The binder in this post covers a surface of LolD, the ATP-binding protein of a bacterial lipoprotein-releasing system, where helices and loops meet a few strands. Nonpolar and aromatic side chains share this surface with polar groups and several arginines.

The target sequence: MSDVAPPKRTKRRVAQLDAADTAARPETATAQIVARDLCKTYVMGGSAVHALQDVNLEIAAGEYVAVTGQSGSGKSTFMNLIGALDQPTSGTLTVDGADLGKLSTNALAQYRNEKIGFVFQTFNLLPRTSALDNVALPLLYAQDTGDAKARARVSLERVGLAERAAHEPSALSGGQQQRVAIARALVNAPKILLADEPTGALDSKTTEEIIALFEDLNESGITVIIVTHELDIAARAKRQITFQDGRVVEDRS

The starting binder, a helical minibinder of 66 residues: MKSFSFSMYEELRYIFDIALYKVKSYEKLIRVLNKIIKIFKENDIEGVEEFEKLKQEIEEEHKKKQ

Modelled complex:
């Protein structure tokens, strides 16, 4: 009785990618994100949900990666672990040499602030607050508000919105609001930009502009990881990692 | 809806956690909390009561140390 035959193409492809990944790594690429036997299990009233199962992968600094999969595939769980919004159940997740599973609550907060820029599908801009002040929100701890505003202005210039700094979100298009959110994610000079469906609410023309911005940011040296279900967006990335049932089933360049 | 307000709360909570790490003095911490509370009130963001409660707890802890 054979209920399920493993798909031959998927099995061979994963095995070939493991070998090619080892052989094709550049001599200067030090793995920035390293997952080893990474597992995440949620226990809900005595039932277990194995959201990630033995994930093994490496992402080098400066990569441009699309993470794909169906709802419930584990792609969002993987992003949440890299973003330190959750912790692994077993295995290890190391970012820039730091084992995230061993960090204290305070060290995780520092990691998120210094390493990670978050771009969510919704813009989450303060509606009665200028673009400049929205971008400056991560700098609320700063004593010199003039310095914080100067840093925020530089970040707005990076996304092409310097002339809109005084505008509130009601005076901005959806694409401009997303650029403000990206500028806010950039203001602490993160090493990794995590984007969760960043174009899901945008029309096709505006989507092209936002993806081009991510490509430019990646070309400047930032590691970009986009979670998306949109195949044309995933095709723009230099690497695509596909999750299914908590496992990596494809990893192609 | 509740998910949009919750997302804004989570983002400001993230910034507050950083402020706790970055700021060691009682006076600077209260200033950052006051800025956060003002932002919530000016923008009618749900959840300001949680930060007001936290501020009160910090103030009470500080009084016990004096």
């Amino acid at each position: 009785m054979s209920d399920v035959a493993p798909p031959k193409r998927t099995k061979r492809r994963v095995a070939q990618l493991d070998a090619a990944d080892t052989a094709a790594r550049p001599e200067t690429a030090t793995a920035q994100i390293v997952a080893r036997d990474l597992c995440k299990t949620y226990v809900m009233g005595g039932s277990a949900v194995h959201a990630l199962q033995d994930v093994n992968l490496e992402i080098a600094a400066g990569e441009y990666v699309a993470v794909t999969g169906q709802s419930g595939s584990g792609k969002s769980t993987f992003m949440n672990l890299i973003g330190a919004l959750d912790q692994p159940t077993s295995g290890t997740l190391t970012v820039d040499g730091a084992d995230l599973g061993k960090l204290s609550t305070n060290a995780l907060a520092q990691y998120r602030n210094e390493k990670i820029g978050f771009v969510f599908q919704t813009f989450n801009l303060l509606p009665r607050t200028s673009a400049l002040d929205n971008v400056a929100l991560p700098l609320l701890y700063a004593q010199d508000t003039g310095d914080a505003k100067a840093r925020a202005r530089v970040s707005l210039e990076r996304v092409g919105l310097a002339e809109r700094a005084a505008h509130e979100p009601s005076a901005l298009s959806g694409g401009q609001q997303q650029r403000v959110a990206i500028a806010r994610a950039l203001v602490n000079a993160p090493k990794i930009l995590l984007a969760d469906e960043p174009t899901g609410a945008l029309d096709s023309k505006t989507t092209e502009e936002i993806i081009a911005l991510f490509e430019d940011l990646n070309e400047s040296g930032i590691t970009v990881i986009i979670v998306t279900h949109e195949l044309d967006i995933a095709a723009r990335a230099k690497r695509q990692i596909t999750f299914q049932d908590g496992r990596v089933v494809e990893d192609r360049s | 809806m509740k998910s949009f307000s919750f997302s804004m709360y989570e983002e400001l909570r993230y910034i507050f956690d950083i402020a706790l790490y970055k700021v060691k003095s009682y006076e600077k911490l209260i200033r950052v909390l006051n800025k956060i509370i003002k932002i919530f009130k000016e923008n009618d963001i749900e959840g300001v009561e949680e930060f007001e409660k936290l501020k009160q707890e910090i103030e009470e802890e500080h009084k016990k140390k004096q």

Every structure and binding effect here comes from computation, not measurement. Each design mutates the best binder so far, the incumbent, and is compared with it.

## Position 22 in the first helix

Does K22L improve predicted binding over the starting binder? Yes, it improves.

The lysine in the binder's first helix touches only the target's Y141. Leucine keeps that contact and also reaches A109, Q110 and N113 on a target helix. A branched, nonpolar side chain probably fills this space better than a flexible, charged one. K22L is carried forward.

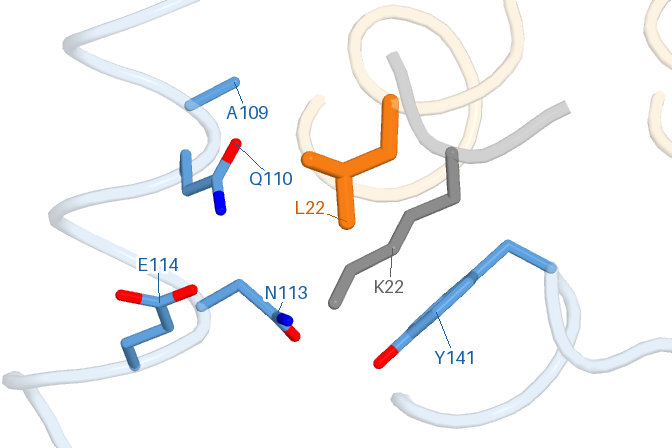
K22L beside the target's A109, Q110, N113 and Y141, with the old side chain in gray, the new one in orange and target residues in blue. Here and below, any dashes link polar atoms that lie close in one sampled model; the text counts only contacts that most of the models share.

## Positions 8 and 21

Does M8A+Y21E raise, lower or preserve predicted binding? It raises it.

Both mutations lie in the first helix. Alanine at 8 still meets the target's N124, as methionine does. At 21, glutamate keeps tyrosine's contacts with the target's T105 and A109 and adds N106, with hydrogen bonds involving the backbone of each partner. That polar pairing is a plausible source of the gain, though the mutations are not separated. Both join the incumbent.

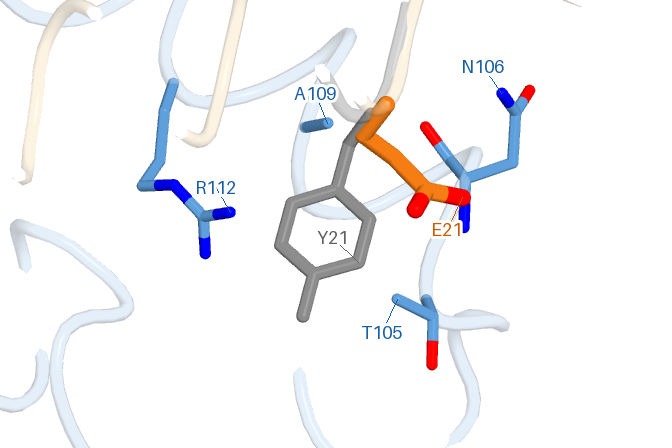
Y21E with the target's T105, N106, A109 and R112.

## Positions 8 and 43

Does A8V+N43E help or harm predicted binding? Neither, really.

Valine at 8 touches the same target residue, N124. In the second helix, glutamate at 43 lies along the target's L126, P127 and R128 much as asparagine does, keeping the hydrogen bonds to R128 and T129 and adding one to the backbone of T129. The added bond brings no evident benefit, and the incumbent stays.

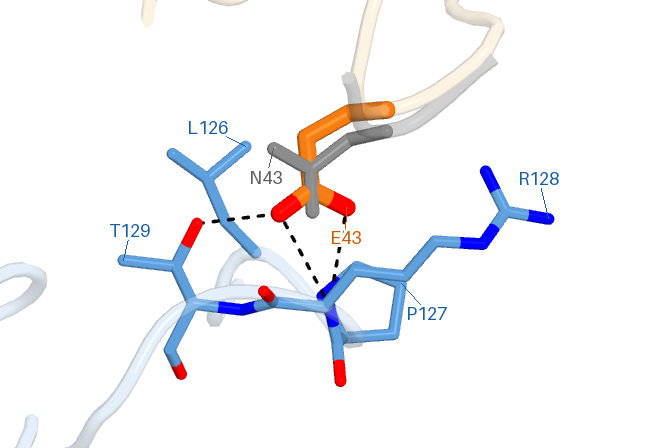
N43E next to the target's L126, P127, R128 and T129.

## Positions 2 and 14

Is K2F+Y14M predicted to bind better than the incumbent? Yes, it is.

Near the binder's N-terminus, K2 has no lasting partner, and phenylalanine only grazes the target's S71 and K75. In the first helix, methionine at 14 gives up tyrosine's contact with the target's R112 but stays against L85 and F118. A flexible, nonpolar chain may suit that greasy pair, but the contacts do not clearly explain the gain or assign it to either mutation. Both are kept.

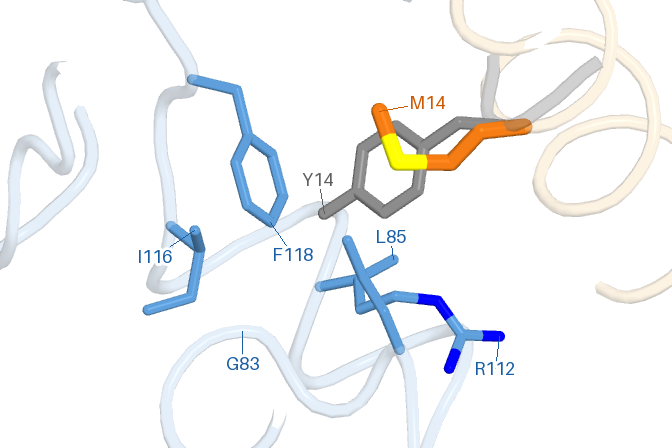
Y14M among the target's L85, R112 and F118.

## Positions 11 and 23

Does predicted binding rise, fall or hold with E11Y+V23I? It falls.

E11, in the first helix, forms a salt bridge with the target's R184 and a hydrogen bond with N124 while resting against F120. Tyrosine touches all of these, plus F118, but makes neither polar link. Isoleucine at loop position 23 simply keeps valine's contact with the target's Y141. The lost polar links are the likelier cause, and neither mutation is adopted.

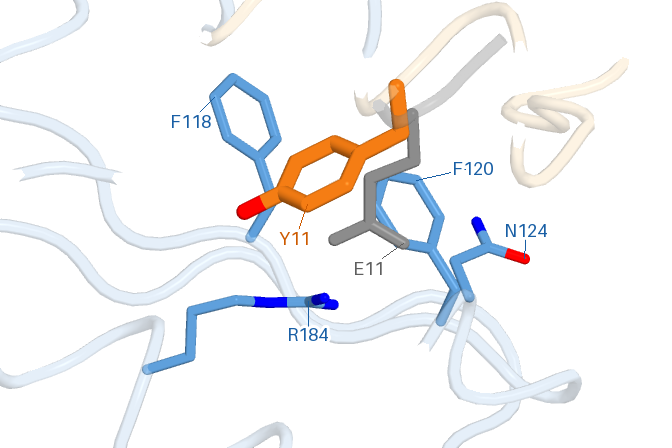
E11Y with the target's F118, F120, N124 and R184.

## Positions 11 and 18

Is E11Y+I18Q expected to help or harm binding? It makes little difference.

The salt bridge goes again, but this time the tyrosine hydrogen-bonds to the target's R184. Further along the first helix, glutamine at 18 keeps isoleucine's contacts with the target's R112 and N113, reaches A109 and hydrogen-bonds to R112. These new bonds may offset the loss, so the salt bridge does not look irreplaceable. The incumbent remains.

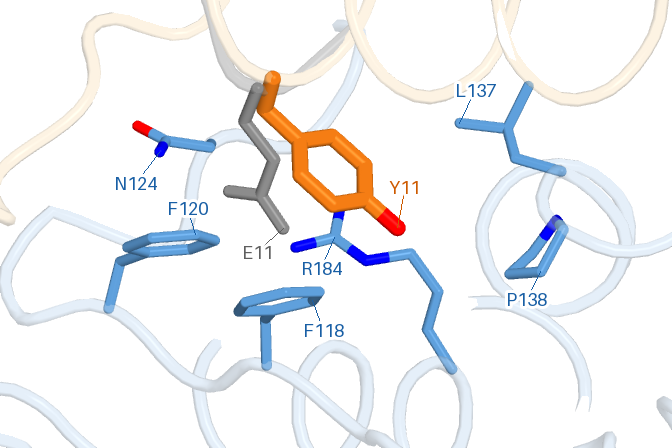
E11Y near the target's F120, N124 and R184.

## Position 21

Compared with the incumbent, does E21G improve predicted binding? No, it declines.

Glycine only brushes the target's N106 and A109, losing the contact with T105 and the hydrogen bonds to N106. It also tends to loosen helices, which may add to the cost. As a lone mutation, it shows that glutamate contributes something here that bare backbone cannot. E21 stays.

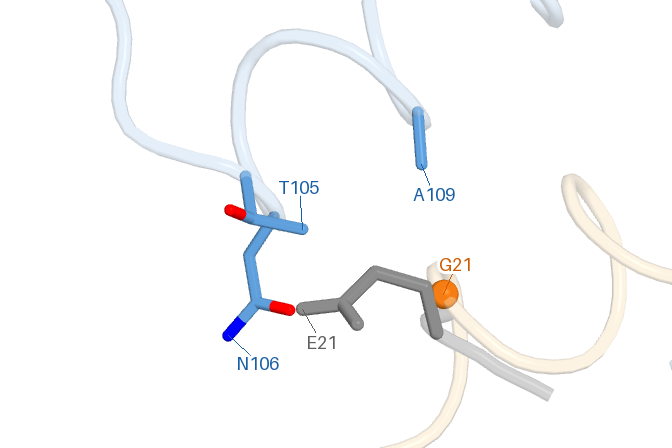
E21G beside the target's T105, N106 and A109.

## Position 3

Does S3A raise, lower or preserve modelled binding? It preserves it.

In the binder's N-terminal loop, serine makes glancing contact with the target's S76 and D196, and alanine does likewise with S76 and N80. The neighbouring F4 picks up the target's M79 and F118 without evident reward. The serine hydroxyl seems to matter little, and the incumbent is unchanged.

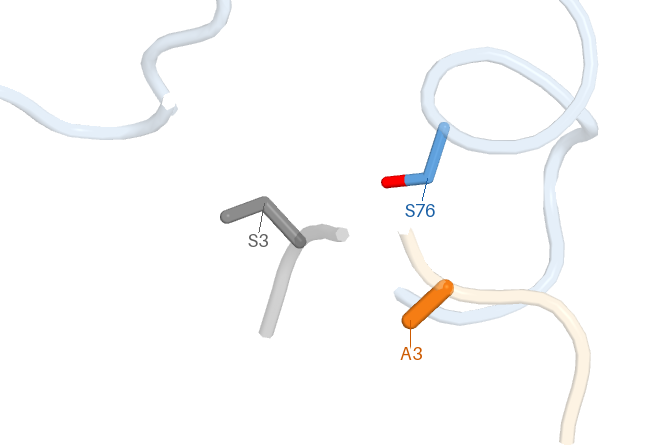
S3A near the target's S76, with the old binder laid onto the new pose.

## Position 64 in the third helix

Does K64R help or harm binding in the model? Neither, really.

Both lysine and arginine sit clear of the target at this position. Exchanging one positive charge for another away from the interface offers little to gain or lose, and the mutation is not kept.

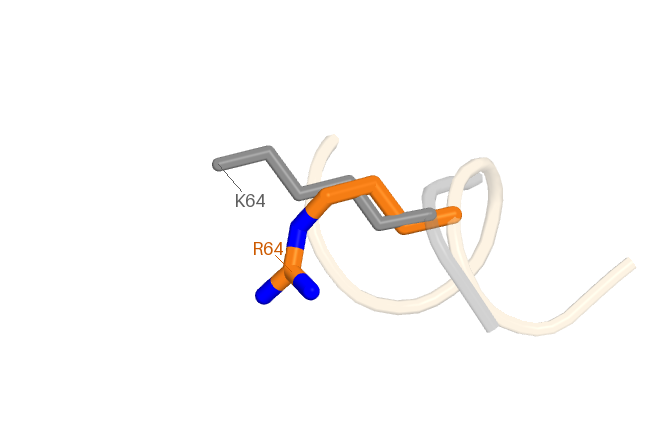
K64R, with no target residue close enough to be drawn.

## Positions 3 and 22

Does S3T+L22S improve on the incumbent's predicted binding? No, it declines sharply.

Threonine at 3 loses serine's faint contacts. Serine at 22 retains the target's Y141 but no longer reaches A109, Q110 or N113, and next door the binder's E21 loses T105 and a hydrogen bond to N106. Since position 3 tolerates alanine, the small, polar residue at 22 is the stronger suspect. Both mutations are dropped.

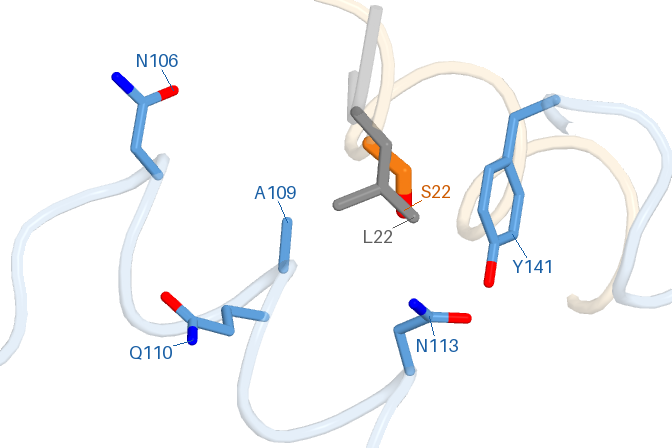
L22S with the target's A109, Q110, N113 and Y141.

## Position 22

Does L22K raise, lower or preserve predicted binding? It lowers it.

The restored lysine keeps the target's Y141 and forms a salt bridge with E114, but leaves A109, Q110 and N113. The binder also settles in a different position, and its E11 loses the target's F120 and the hydrogen bond to N124. A new charge pair apparently cannot replace leucine's fit, so L22 stays.

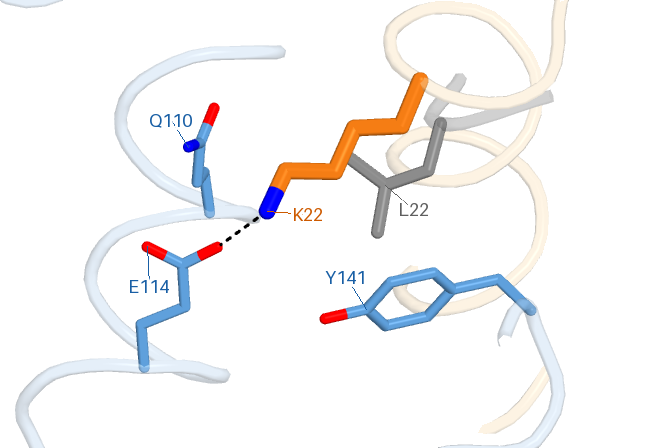
L22K near the target's Q110, E114 and Y141, with the old binder laid onto the new pose.

## Positions 15 and 44

Does I15V+D44E help or harm predicted binding? It harms it badly.

In the first helix, I15 spans the target's L137 and R184, while the shorter valine reaches only L137. Glutamate at loop position 44 keeps aspartate's salt bridge with the target's R128. The binder's K35 also loses its hydrogen bond to the backbone of the target's L140. Looser packing at 15 may contribute, but these modest changes do not fully explain so large a drop. The incumbent stands.

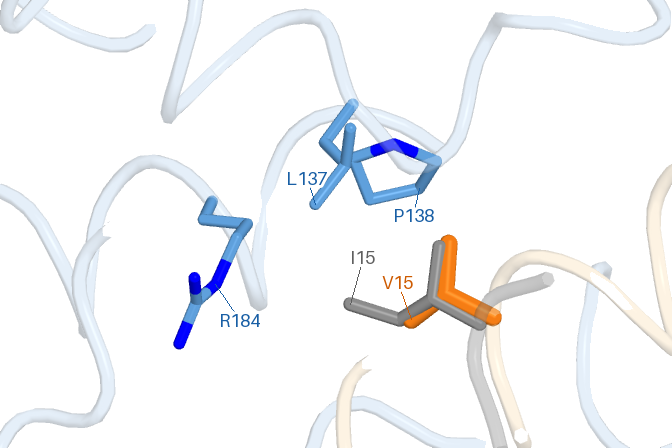
I15V with the target's L137, P138 and R184.

## Positions 4 and 23

Is predicted binding any better with F4S+V23A? No, it is on a par.

F4, in the N-terminal loop, rests against the target's N80, F120 and D196, and its backbone hydrogen-bonds to D196. Serine loses all of this. Alanine at 23 lets go of the target's Y141, although the binder's V32 now meets that ring. The contacts would suggest a penalty, so these loop positions may contribute less than they appear to. The incumbent is retained.

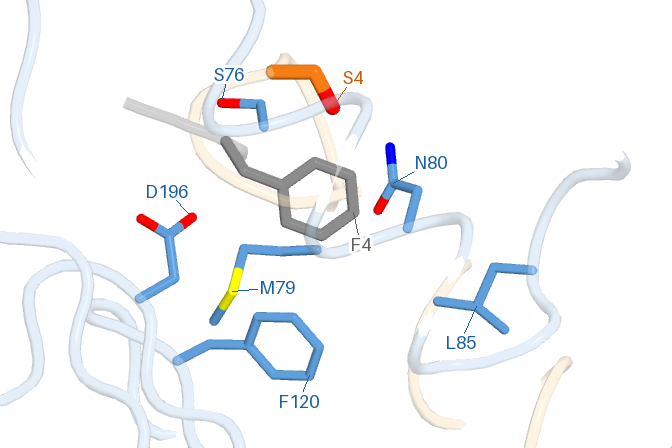
F4S near the target's N80, F120 and D196.

## Positions 21 and 35

Does E21W+K35W raise, lower or preserve computed binding? It lowers it a great deal.

Tryptophan at 21 touches the target's T105 and A109 but loses N106 and its hydrogen bonds, much like the original tyrosine. In the second helix, tryptophan at 35 stays against the target's L140 without lysine's hydrogen bond to its backbone. Both mutations trade polar links for bulk, and either could drive the drop. Neither is kept.

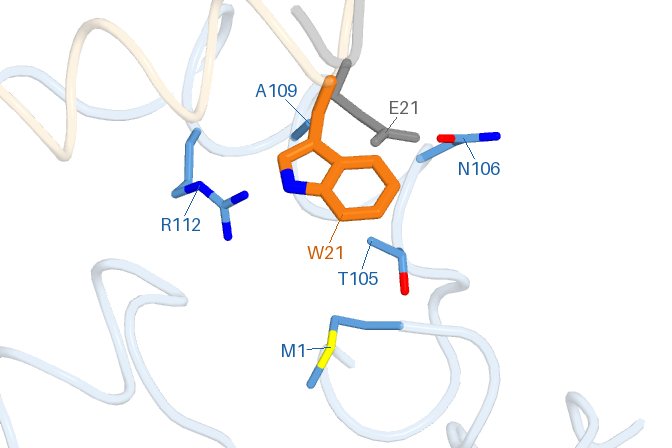
E21W beside the target's T105, N106 and A109.

## Positions 11 and 19

Is E11I+A19V predicted to help or harm binding? It harms it.

Isoleucine at 11 still touches the target's F120 and N124, but can form neither the hydrogen bond to N124 nor the salt bridge to R184. Further along the same helix, valine at 19 adds the target's P138 and Y141 to alanine's contact with L140, while the binder's L22 loses touch with A109. Missing polar links at 11 fit the result, though crowding at 19 could also matter. The incumbent stays.

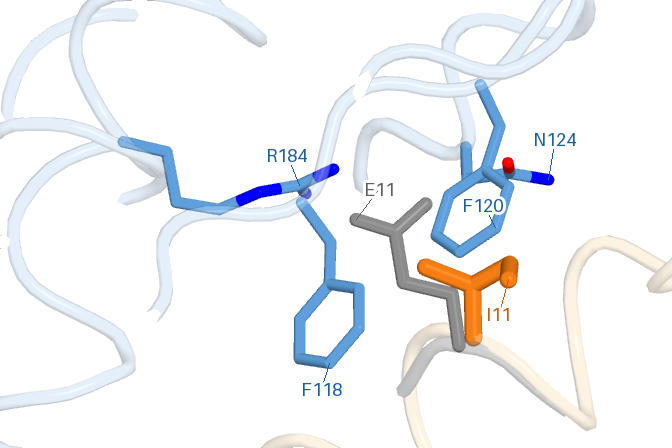
E11I with the target's F120, N124 and R184.

## Position 31 in the second helix

Does R31E improve predicted binding over the incumbent? No, it is about the same.

Arginine leans against the target's Q143, whereas glutamate finds no stable partner. Reversing the charge and losing that contact costs little, suggesting that this position is peripheral. The mutation is not adopted.

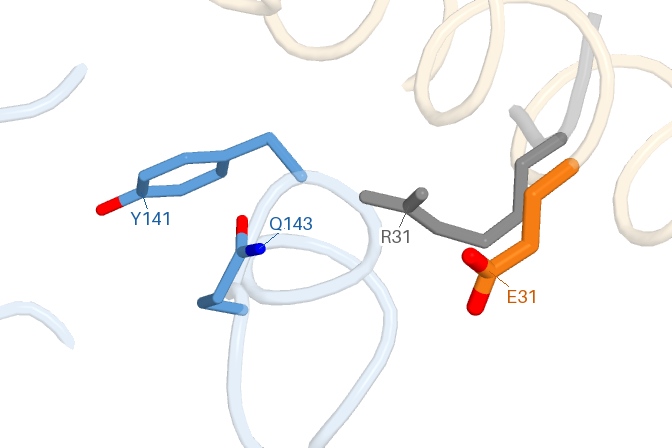
R31E near the target's Y141 and Q143.

## The best design

The best design carries K2F+M8A+Y14M+Y21E+L22K's reverse, K22L. It is predicted to bind far better than the starting binder, with a confidently modelled interface.

Its sequence: MFSFSFSAYEELRMIFDIALELVKSYEKLIRVLNKIIKIFKENDIEGVEEFEKLKQEIEEEHKKKQ

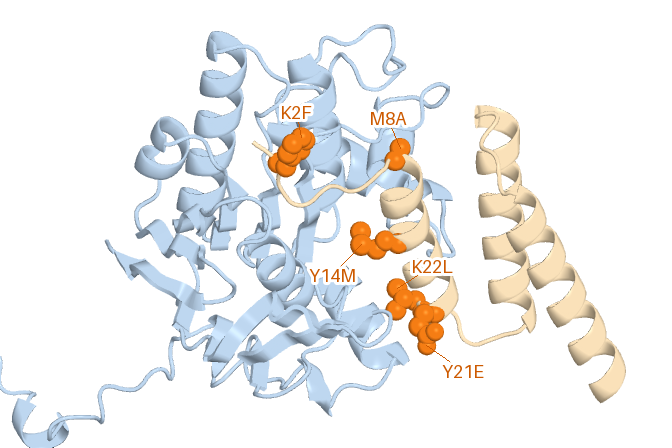
The final complex, with the target in pale blue, the binder in pale orange and side chains that differ from the start as orange spheres.

## What this target wants

The predictions favor a binder anchored by its first helix. The clearest preferences are leucine at 22, between the target's A109, Q110, N113 and Y141, and glutamate at 21, hydrogen-bonded to N106. Position 11 appears to want a polar link to the target's R184, from glutamate or, in one pairing, tyrosine. Methionine at 14 against the target's L85 and F118, and isoleucine at 15 against L137, are also favored, on evidence from paired mutations only.

The second helix and the following loop supply nonpolar contacts with the target's L126 and L140, hydrogen bonds from 35 and 43, and an acid at 44 facing R128. Binder positions 3, 4, 8, 31 and 64 look tolerant of change.

The predictions argue against lysine at 22 and glycine at 21. With less certainty, they also disfavor serine at 22, valine at 15, isoleucine at 11, and tryptophan at 21 or 35. Extra contacts alone are a poor guide on this surface, where the favored designs combine a snug nonpolar fit with well-placed polar links.